# Fitting a minibinder to a DUF985 protein

One helical phenylalanine stood out on the target, a DUF985 domain-containing protein from Alphaproteobacteria. Side chains from two helices and the tail of a 93-residue minibinder converged on its ring.

Target sequence: MTATPTAEDIIALLRLEPHPEGGHYRQTWVAETAPGARPSGTCIYFLLKAGERSHWHRVDADEIWLWHAGAPLELSISANDTGPRLDHRLGPDLLGQERPQIIVPAQHWQAARSHGDWTLVSCTVSPGFRFEGFELAAPGVDIP

Starting binder: GKSLEELTELLIKDLEENKYDEHALMHIMYLYVKEMFDQGFSPKSVRKEFKKVLKESGFSKDEKKLLLKLNKYAIYILMIKEQGDKNFVPKFH

Co-folded model of the target and the binder:
């Protein structure tokens, strides 16, 4: 492989197995905590392919997106469900309008799409992810 | 295939066996709702049947709250995919 790897190459290399519900991610770290306590943080690799969308969702923790490879990613953030949303470019072009690290504050809505064949990121949440604190927007929601 | 009531009762049993692993619960719930949609049940009927069977289960109040949320999100994921956004992907940690 002398050229740019494909999404499938990265998925295989990093073991980002598809989940039954979809998505290419793997939890890489859960902070050690006492049983029953919420971890101080969790981290995943996350890969978005061309055409795929991370639909509007929010978590009860601050989330940091860290660009690693591939195309830039559009990360959309809104403080509420009526907008206005702000679109950010997560990527390596520091002299452009891209940043490789973007923080989504707790309870802010977020959505994402890749601007190319694929984008690989890490996402951390602090305190650690729990489904109790997770919310997925209803079908058809697109925050203006 | 099995009836909606039978599948929902089997679901409750699977959820009870995995109740301390939230990711397993989400996967189990998603596969159940997917099977219901594949059999032609509406989102509304799947939601209603799950609520009914869950009400009679032995889960605690907090456990029921979580499971109702996971049921809703499985329905949302599948509705989004069926409504023409087949490229939607969830992101869970």
């Amino acid at each position: 492989m002398t050229a740019t790897p494909t999404a499938e190459d990265i998925i295989a290399l990093l073991r980002l197995e598809p989940h039954p519900e979809g998505g290419h991610y793997r939890q890489t770290w859960v902070a050690e905590t006492a049983p029953g306590a919420r971890p101080s943080g969790t981290c995943i690799y996350f890969l978005l392919k061309a055409g795929e969308r991370s639909h509007w969702h929010r978590v009860d923790a601050d989330e940091i997106w860290l660009w690693h490879a591939g195309a830039p990613l559009e990360l959309s953030i809104s403080a509420n469900d009526t907008g206005p949303r702000l679109d950010h470019r997560l990527g390596p072009d520091l002299l452009g309008q891209e940043r490789p690290q973007i923080i989504v504050p707790a309870q802010h809505w977020q959505a994402a799409r890749s601007h190319g064949d694929w984008t690989l990121v890490s996402c951390t949440v602090s305190p650690g992810f729990r489904f109790e604190g997770f919310e997925l927007a209803a079908p058809g929601v697109d925050i203006p | 295939g099995k009836s909606l009531e039978e599948l929902t009762e089997l679901l409750i049993k699977d959820l009870e066996e995995n109740k301390y692993d939230e990711h397993a619960l989400m996967h189990i719930m998603y596969l159940y709702v997917k099977e219901m949609f594949d059999q032609g049940f509406s989102p509304k009927s799947v939601r209603k049947e799950f609520k009914k069977v869950l009400k009679e289960s032995g889960f605690s109040k907090d456990e029921k709250k979580l499971l109702l949320k996971l049921n809703k999100y499985a329905i949302y994921i599948l509705m989004i995919k069926e409504q023409g956004d087949k490229n939607f992907v969830p992101k869970f940690h």

That phenylalanine was F131. Binder helices 2 and 4 lay against it, while the C-terminal tail reached in among the target's strands. Each candidate was made from the best design so far, the incumbent, and compared with it. All structures and binding effects here were computed, and experiments would be needed to confirm them.

## 1. K91W and F92Y

The tail replacements K91W and F92Y were predicted to be tolerated, without gain, and were not kept. Binder K91 had formed a salt bridge with target E63 and touched I44, F46, H57, W65 and C123; tryptophan touched only H57 and F134. Binder Y92 added a hydrogen bond to target E21, so gains may have offset losses.

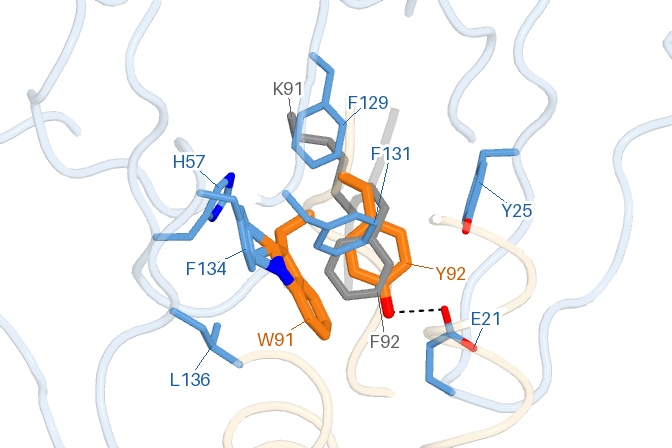
K91W and F92Y near target E21, H57, F131 and F134, with old side chains gray, new ones orange and target residues blue. In every panel, a dashed line is a polar contact in that particular model; the description keeps to bonds found in a majority of the models.

## 2. Y30V

With Y30V in helix 2, the modelled interaction stayed about the same, and the incumbent remained. Valine still met target P20 and E21, suggesting that this contact did not require an aromatic ring.

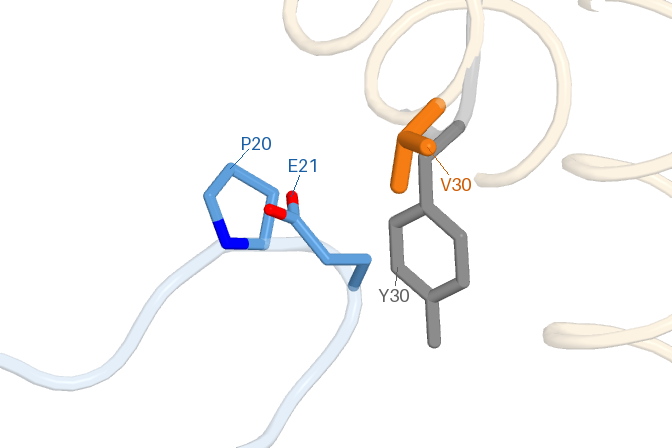
Y30V beside target P20 and E21.

## 3. Y73L and K91Q

Combining Y73L with K91Q left predicted binding essentially unchanged, and neither was retained. In helix 4, leucine lost the tyrosine's hydrogen bond to the target F134 backbone but reached F131. In the tail, glutamine traded the salt bridge with target E63 for a hydrogen bond to S54. Once again, the lysine's charge appeared dispensable.

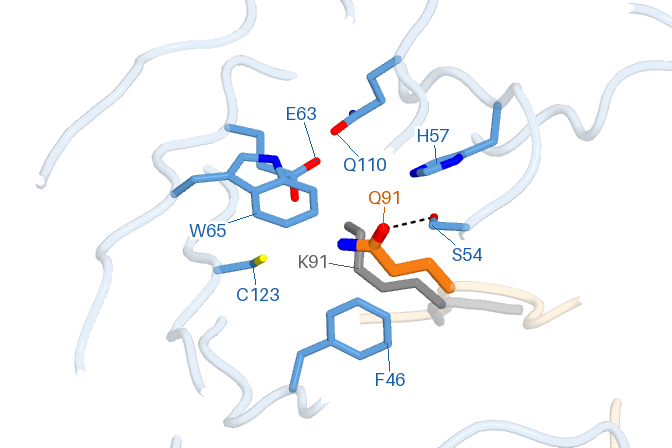
K91Q among target F46, S54, H57, E63 and W65.

## 4. L66E and V89I

The candidate carrying L66E and V89I was predicted to bind worse and was dropped. Binder L66 in helix 4 had rested on target F131, whereas glutamate lay against E132. In the tail, I89 kept the backbone bond to target R53 and added contacts with G22 and L48. Exchanging a hydrophobic contact for neighboring acids was a plausible cost, though the larger isoleucine could also have mattered.

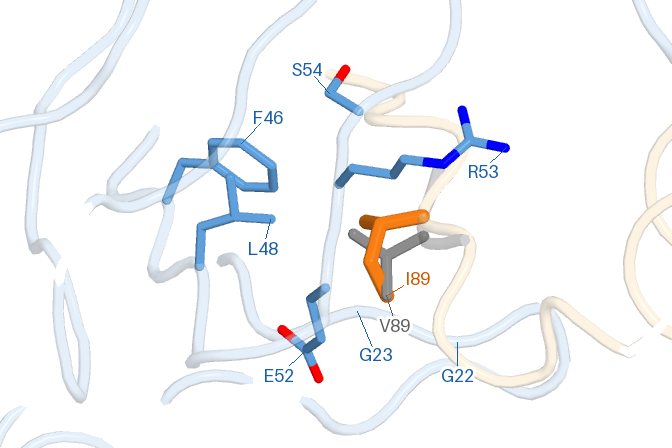
V89I near target G22, G23, L48, E52 and R53.

## 5. I77M and H93Q

With I77M and H93Q, the modelled interaction got stronger, and this candidate became the incumbent. Methionine in helix 4 settled against target E21, which isoleucine had only grazed. At the tail's tip, glutamine gave up histidine's hydrogen bond to target E63 but bonded to T42 and the backbones of C43 and C123. An amide can both donate and accept hydrogen bonds, which suits such a site, but either replacement could have supplied the gain.

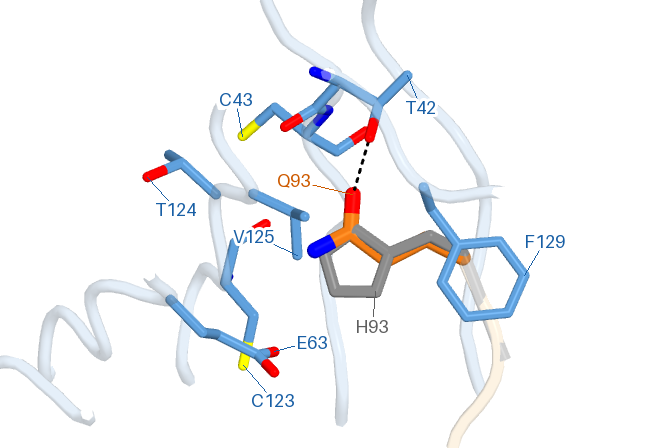
H93Q among target T42, C43, E63 and C123.

## 6. E22D and Y76H

Together, E22D and Y76H were predicted to be damaging and were discarded. In helix 2, the shorter aspartate lost a hydrogen bond to the target F131 backbone and sat near the like charge of E132. In helix 4, histidine kept tyrosine's contacts with target A138 and P139 but lost A137. Either change might have explained the decline.

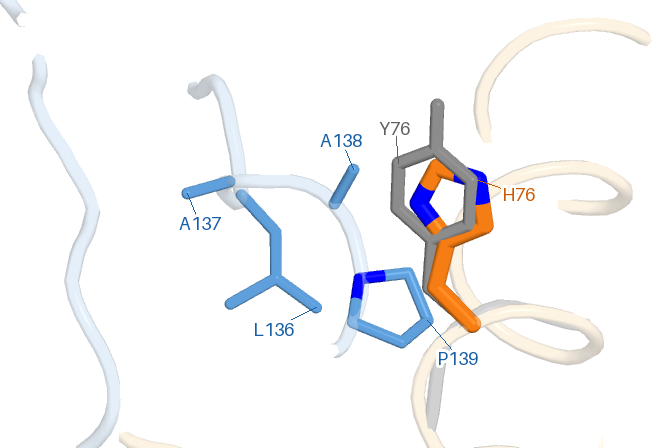
Y76H beside target L136, A137, A138 and P139.

## 7. Y76H and I80F

Pairing Y76H with I80F made the modelled interaction weaker, so the incumbent stood. Histidine again lacked the contact with target A137, while phenylalanine met H55 and P139 as isoleucine had. Binder K81 also lost its hydrogen bond to the target E21 backbone. The neighboring rings on helix 4 may have fitted poorly together.

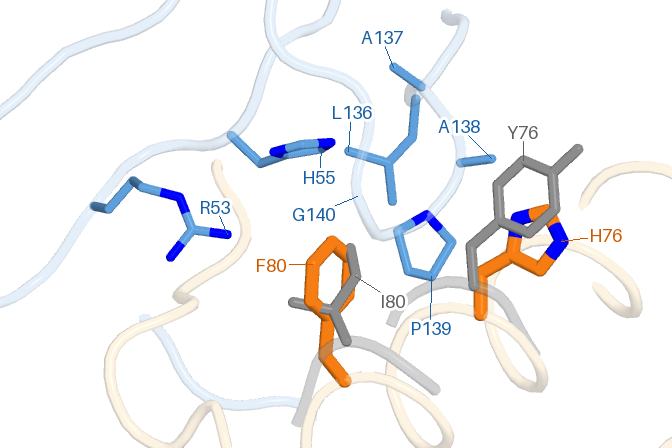
Y76H and I80F near target H55, A137, A138 and P139.

## 8. Y73N and I80F

The combination of Y73N and I80F was predicted to bind better, and both were carried forward. Asparagine still touched target F134, but hydrogen-bonded to the backbone of L136 where tyrosine had bonded to that of F134. Binder F80 again lay against target H55 and P139. The gain came even though binder K69 lost its bonds to the target backbone. Perhaps a smaller residue at position 73 let helix 4 sit more comfortably.

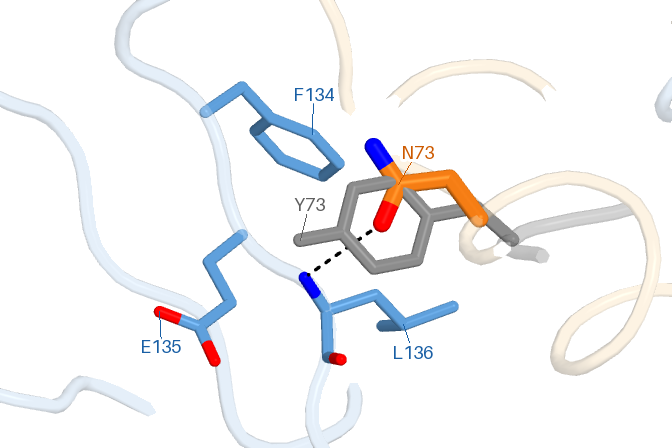
Y73N beside target F134, E135 and L136.

## 9. Y76H

On its own, Y76H was now predicted to be advantageous, and it joined the incumbent. Tyrosine had simply rested along target residues L136 to P139; histidine hydrogen-bonded to the backbones of L136 and A138. Binder N73 also gained a bond to the target F134 backbone.

This sequence differed from candidate 7 only in having asparagine at position 73. The likely lesson was that histidine could reach its backbone partners once the bulky tyrosine a helical turn away was gone.

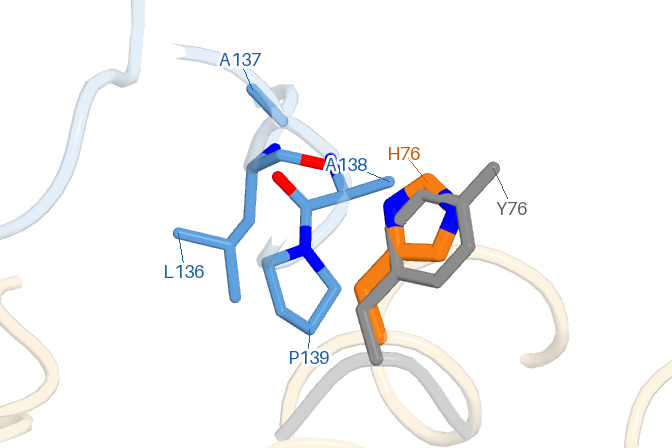
Y76H alongside target L136, A137, A138 and P139.

## 10. K69F and L70V

Introducing K69F and L70V into helix 4 weakened the modelled interaction, and neither was kept. Phenylalanine stayed against target E132 but could not reproduce lysine's hydrogen bond to its backbone. The shorter valine scarcely reached target F131, which leucine had contacted well. Either loss, or both, could have been responsible.

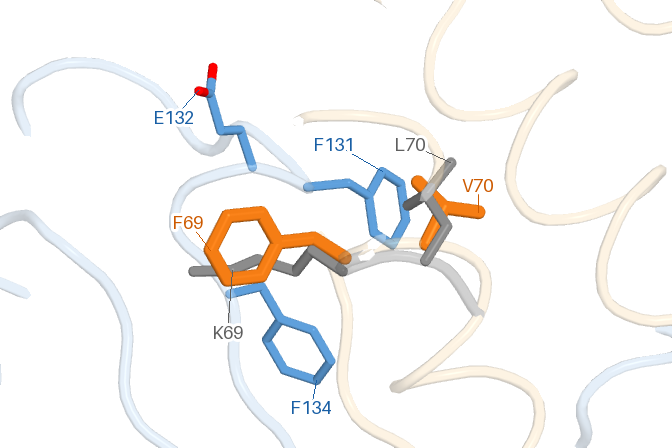
K69F and L70V near target F131, E132 and F134.

## 11. N73E and F92N

The candidate with N73E and F92N was predicted to bind far worse and was rejected. It could not be placed reliably on the target, so its contacts were unknown. In the incumbent, binder N73 had bonded to the target backbone at F134 and L136, and binder F92 had nestled among target H19, F129, F131 and F134. Losing an amide donor, vacating an aromatic cluster, or both probably undermined the fit.

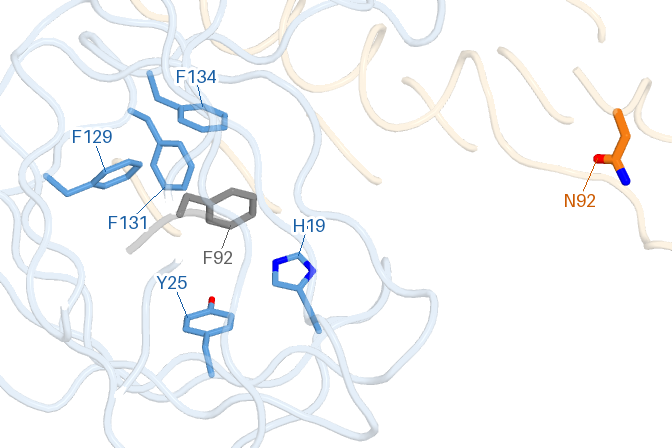
F92N, laid onto the earlier design's pose, among target H19, Y25, F129, F131 and F134.

## 12. Q93H

Reverting the last residue through Q93H made little difference to predicted binding, so glutamine stayed. Histidine lost the bonds to the target C43 and C123 backbones, but kept one to T42 and regained E63. Both polar side chains seemed to suit this pocket. That hinted at a role for M77 in candidate 5, although the background had since changed.

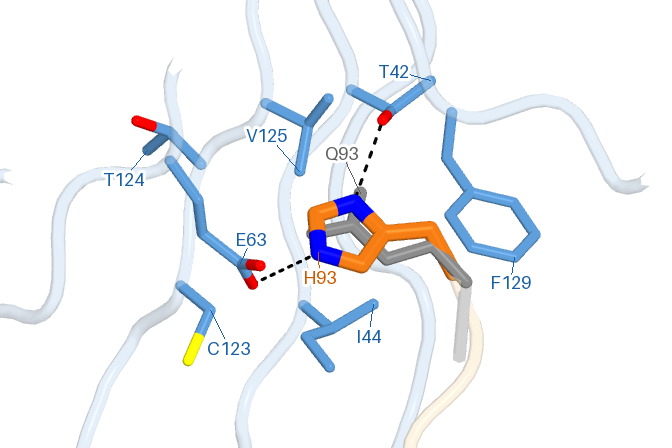
Q93H among target T42, I44, E63 and C123.

## 13. F80S

The single replacement F80S was predicted to be severely damaging and was not adopted. Phenylalanine had spanned target H55 and P139, while serine touched only P139. A small polar side chain presumably could not cover the surface offered by those two rings.

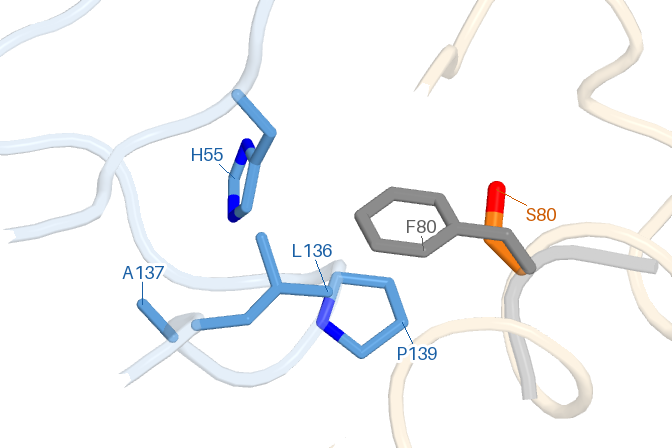
F80S near target H55 and P139.

## 14. Q83S and Q93M

With Q83S and Q93M, the modelled interaction got much weaker, leaving the incumbent in place. Serine in helix 4 lost glutamine's contact with target P139. Methionine at the tail's tip touched only target Y25, and the hydrogen bonds to Q27, T42, C43 and C123 disappeared. The tip appeared to have left its pocket, although the two replacements' costs could not be separated.

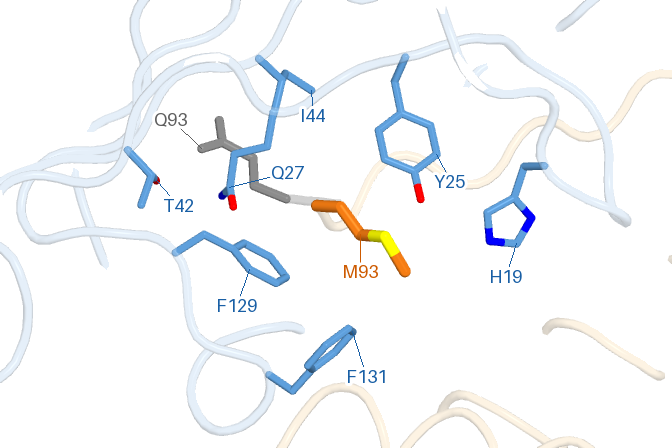
Q93M near target Y25, Q27, T42 and I44.

## 15. Q83W and Q93L

Predicted binding was far worse with Q83W and Q93L, and both were set aside. Despite its size, tryptophan found no lasting contact with the target. Leucine touched target Y25, Q27, I44 and F129 but made none of glutamine's hydrogen bonds. This fitted a need for polarity at binder position 93, though the contact with target P139 had again been lost too.

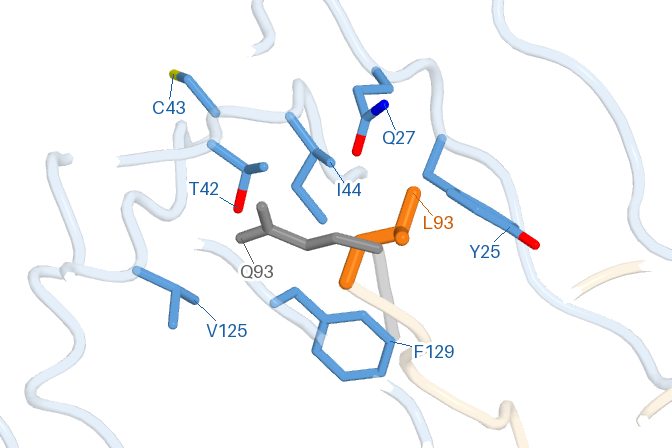
Q93L among target Y25, Q27, I44 and F129.

## 16. V89N

The tail replacement V89N was predicted to bind worse and was not kept. Asparagine preserved the backbone pairing with target R53 and added hydrogen bonds to E52 and the L47 backbone, while losing contact with G23. Beside target F46 and L48, those bonds may not have repaid the cost of stripping water from an amide.

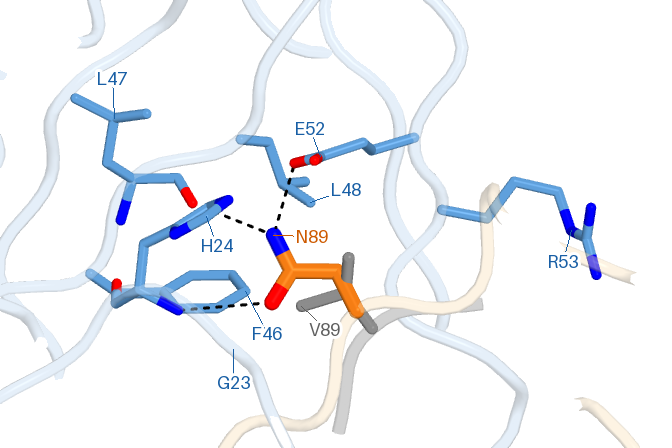
V89N near target G23, F46, L47, L48, E52 and R53.

## The resulting design and the target's preferences

Candidate 9 was the best overall. It carried Y73N, Y76H, I77M, I80F and H93Q, had a confidently modelled interface, and was predicted to bind far better than the starting design.

Final binder: GKSLEELTELLIKDLEENKYDEHALMHIMYLYVKEMFDQGFSPKSVRKEFKKVLKESGFSKDEKKLLLKLNKNAIHMLMFKEQGDKNFVPKFQ

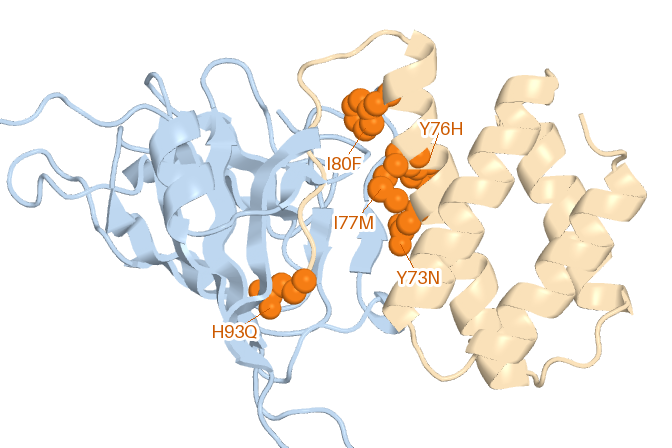
The whole final complex, with the target pale blue, the binder pale orange and side chains that differ from the start as orange spheres.

Along helix 4, the predictions favored compact hydrogen-bonding side chains, N73 together with H76, facing the target backbone from F134 to A138. They also favored a large hydrophobic residue at binder position 80, against target H55 and P139. Around target F131, the preferred design retained nonpolar contacts from binder M26, L70 and F92, with L66 and K69 beside target E132. In the tail, valine suited position 89 and glutamine or histidine suited position 93. Binder positions 30 and 91 appeared more permissive.

The clearest things to avoid were serine at binder position 80 and asparagine at 89. Paired replacements argued, less directly, against an acid at 66 or 73, shortening E22 or L70, replacing K69, Q83 or F92, placing H76 beside Y73, and ending the tail with a hydrophobic residue.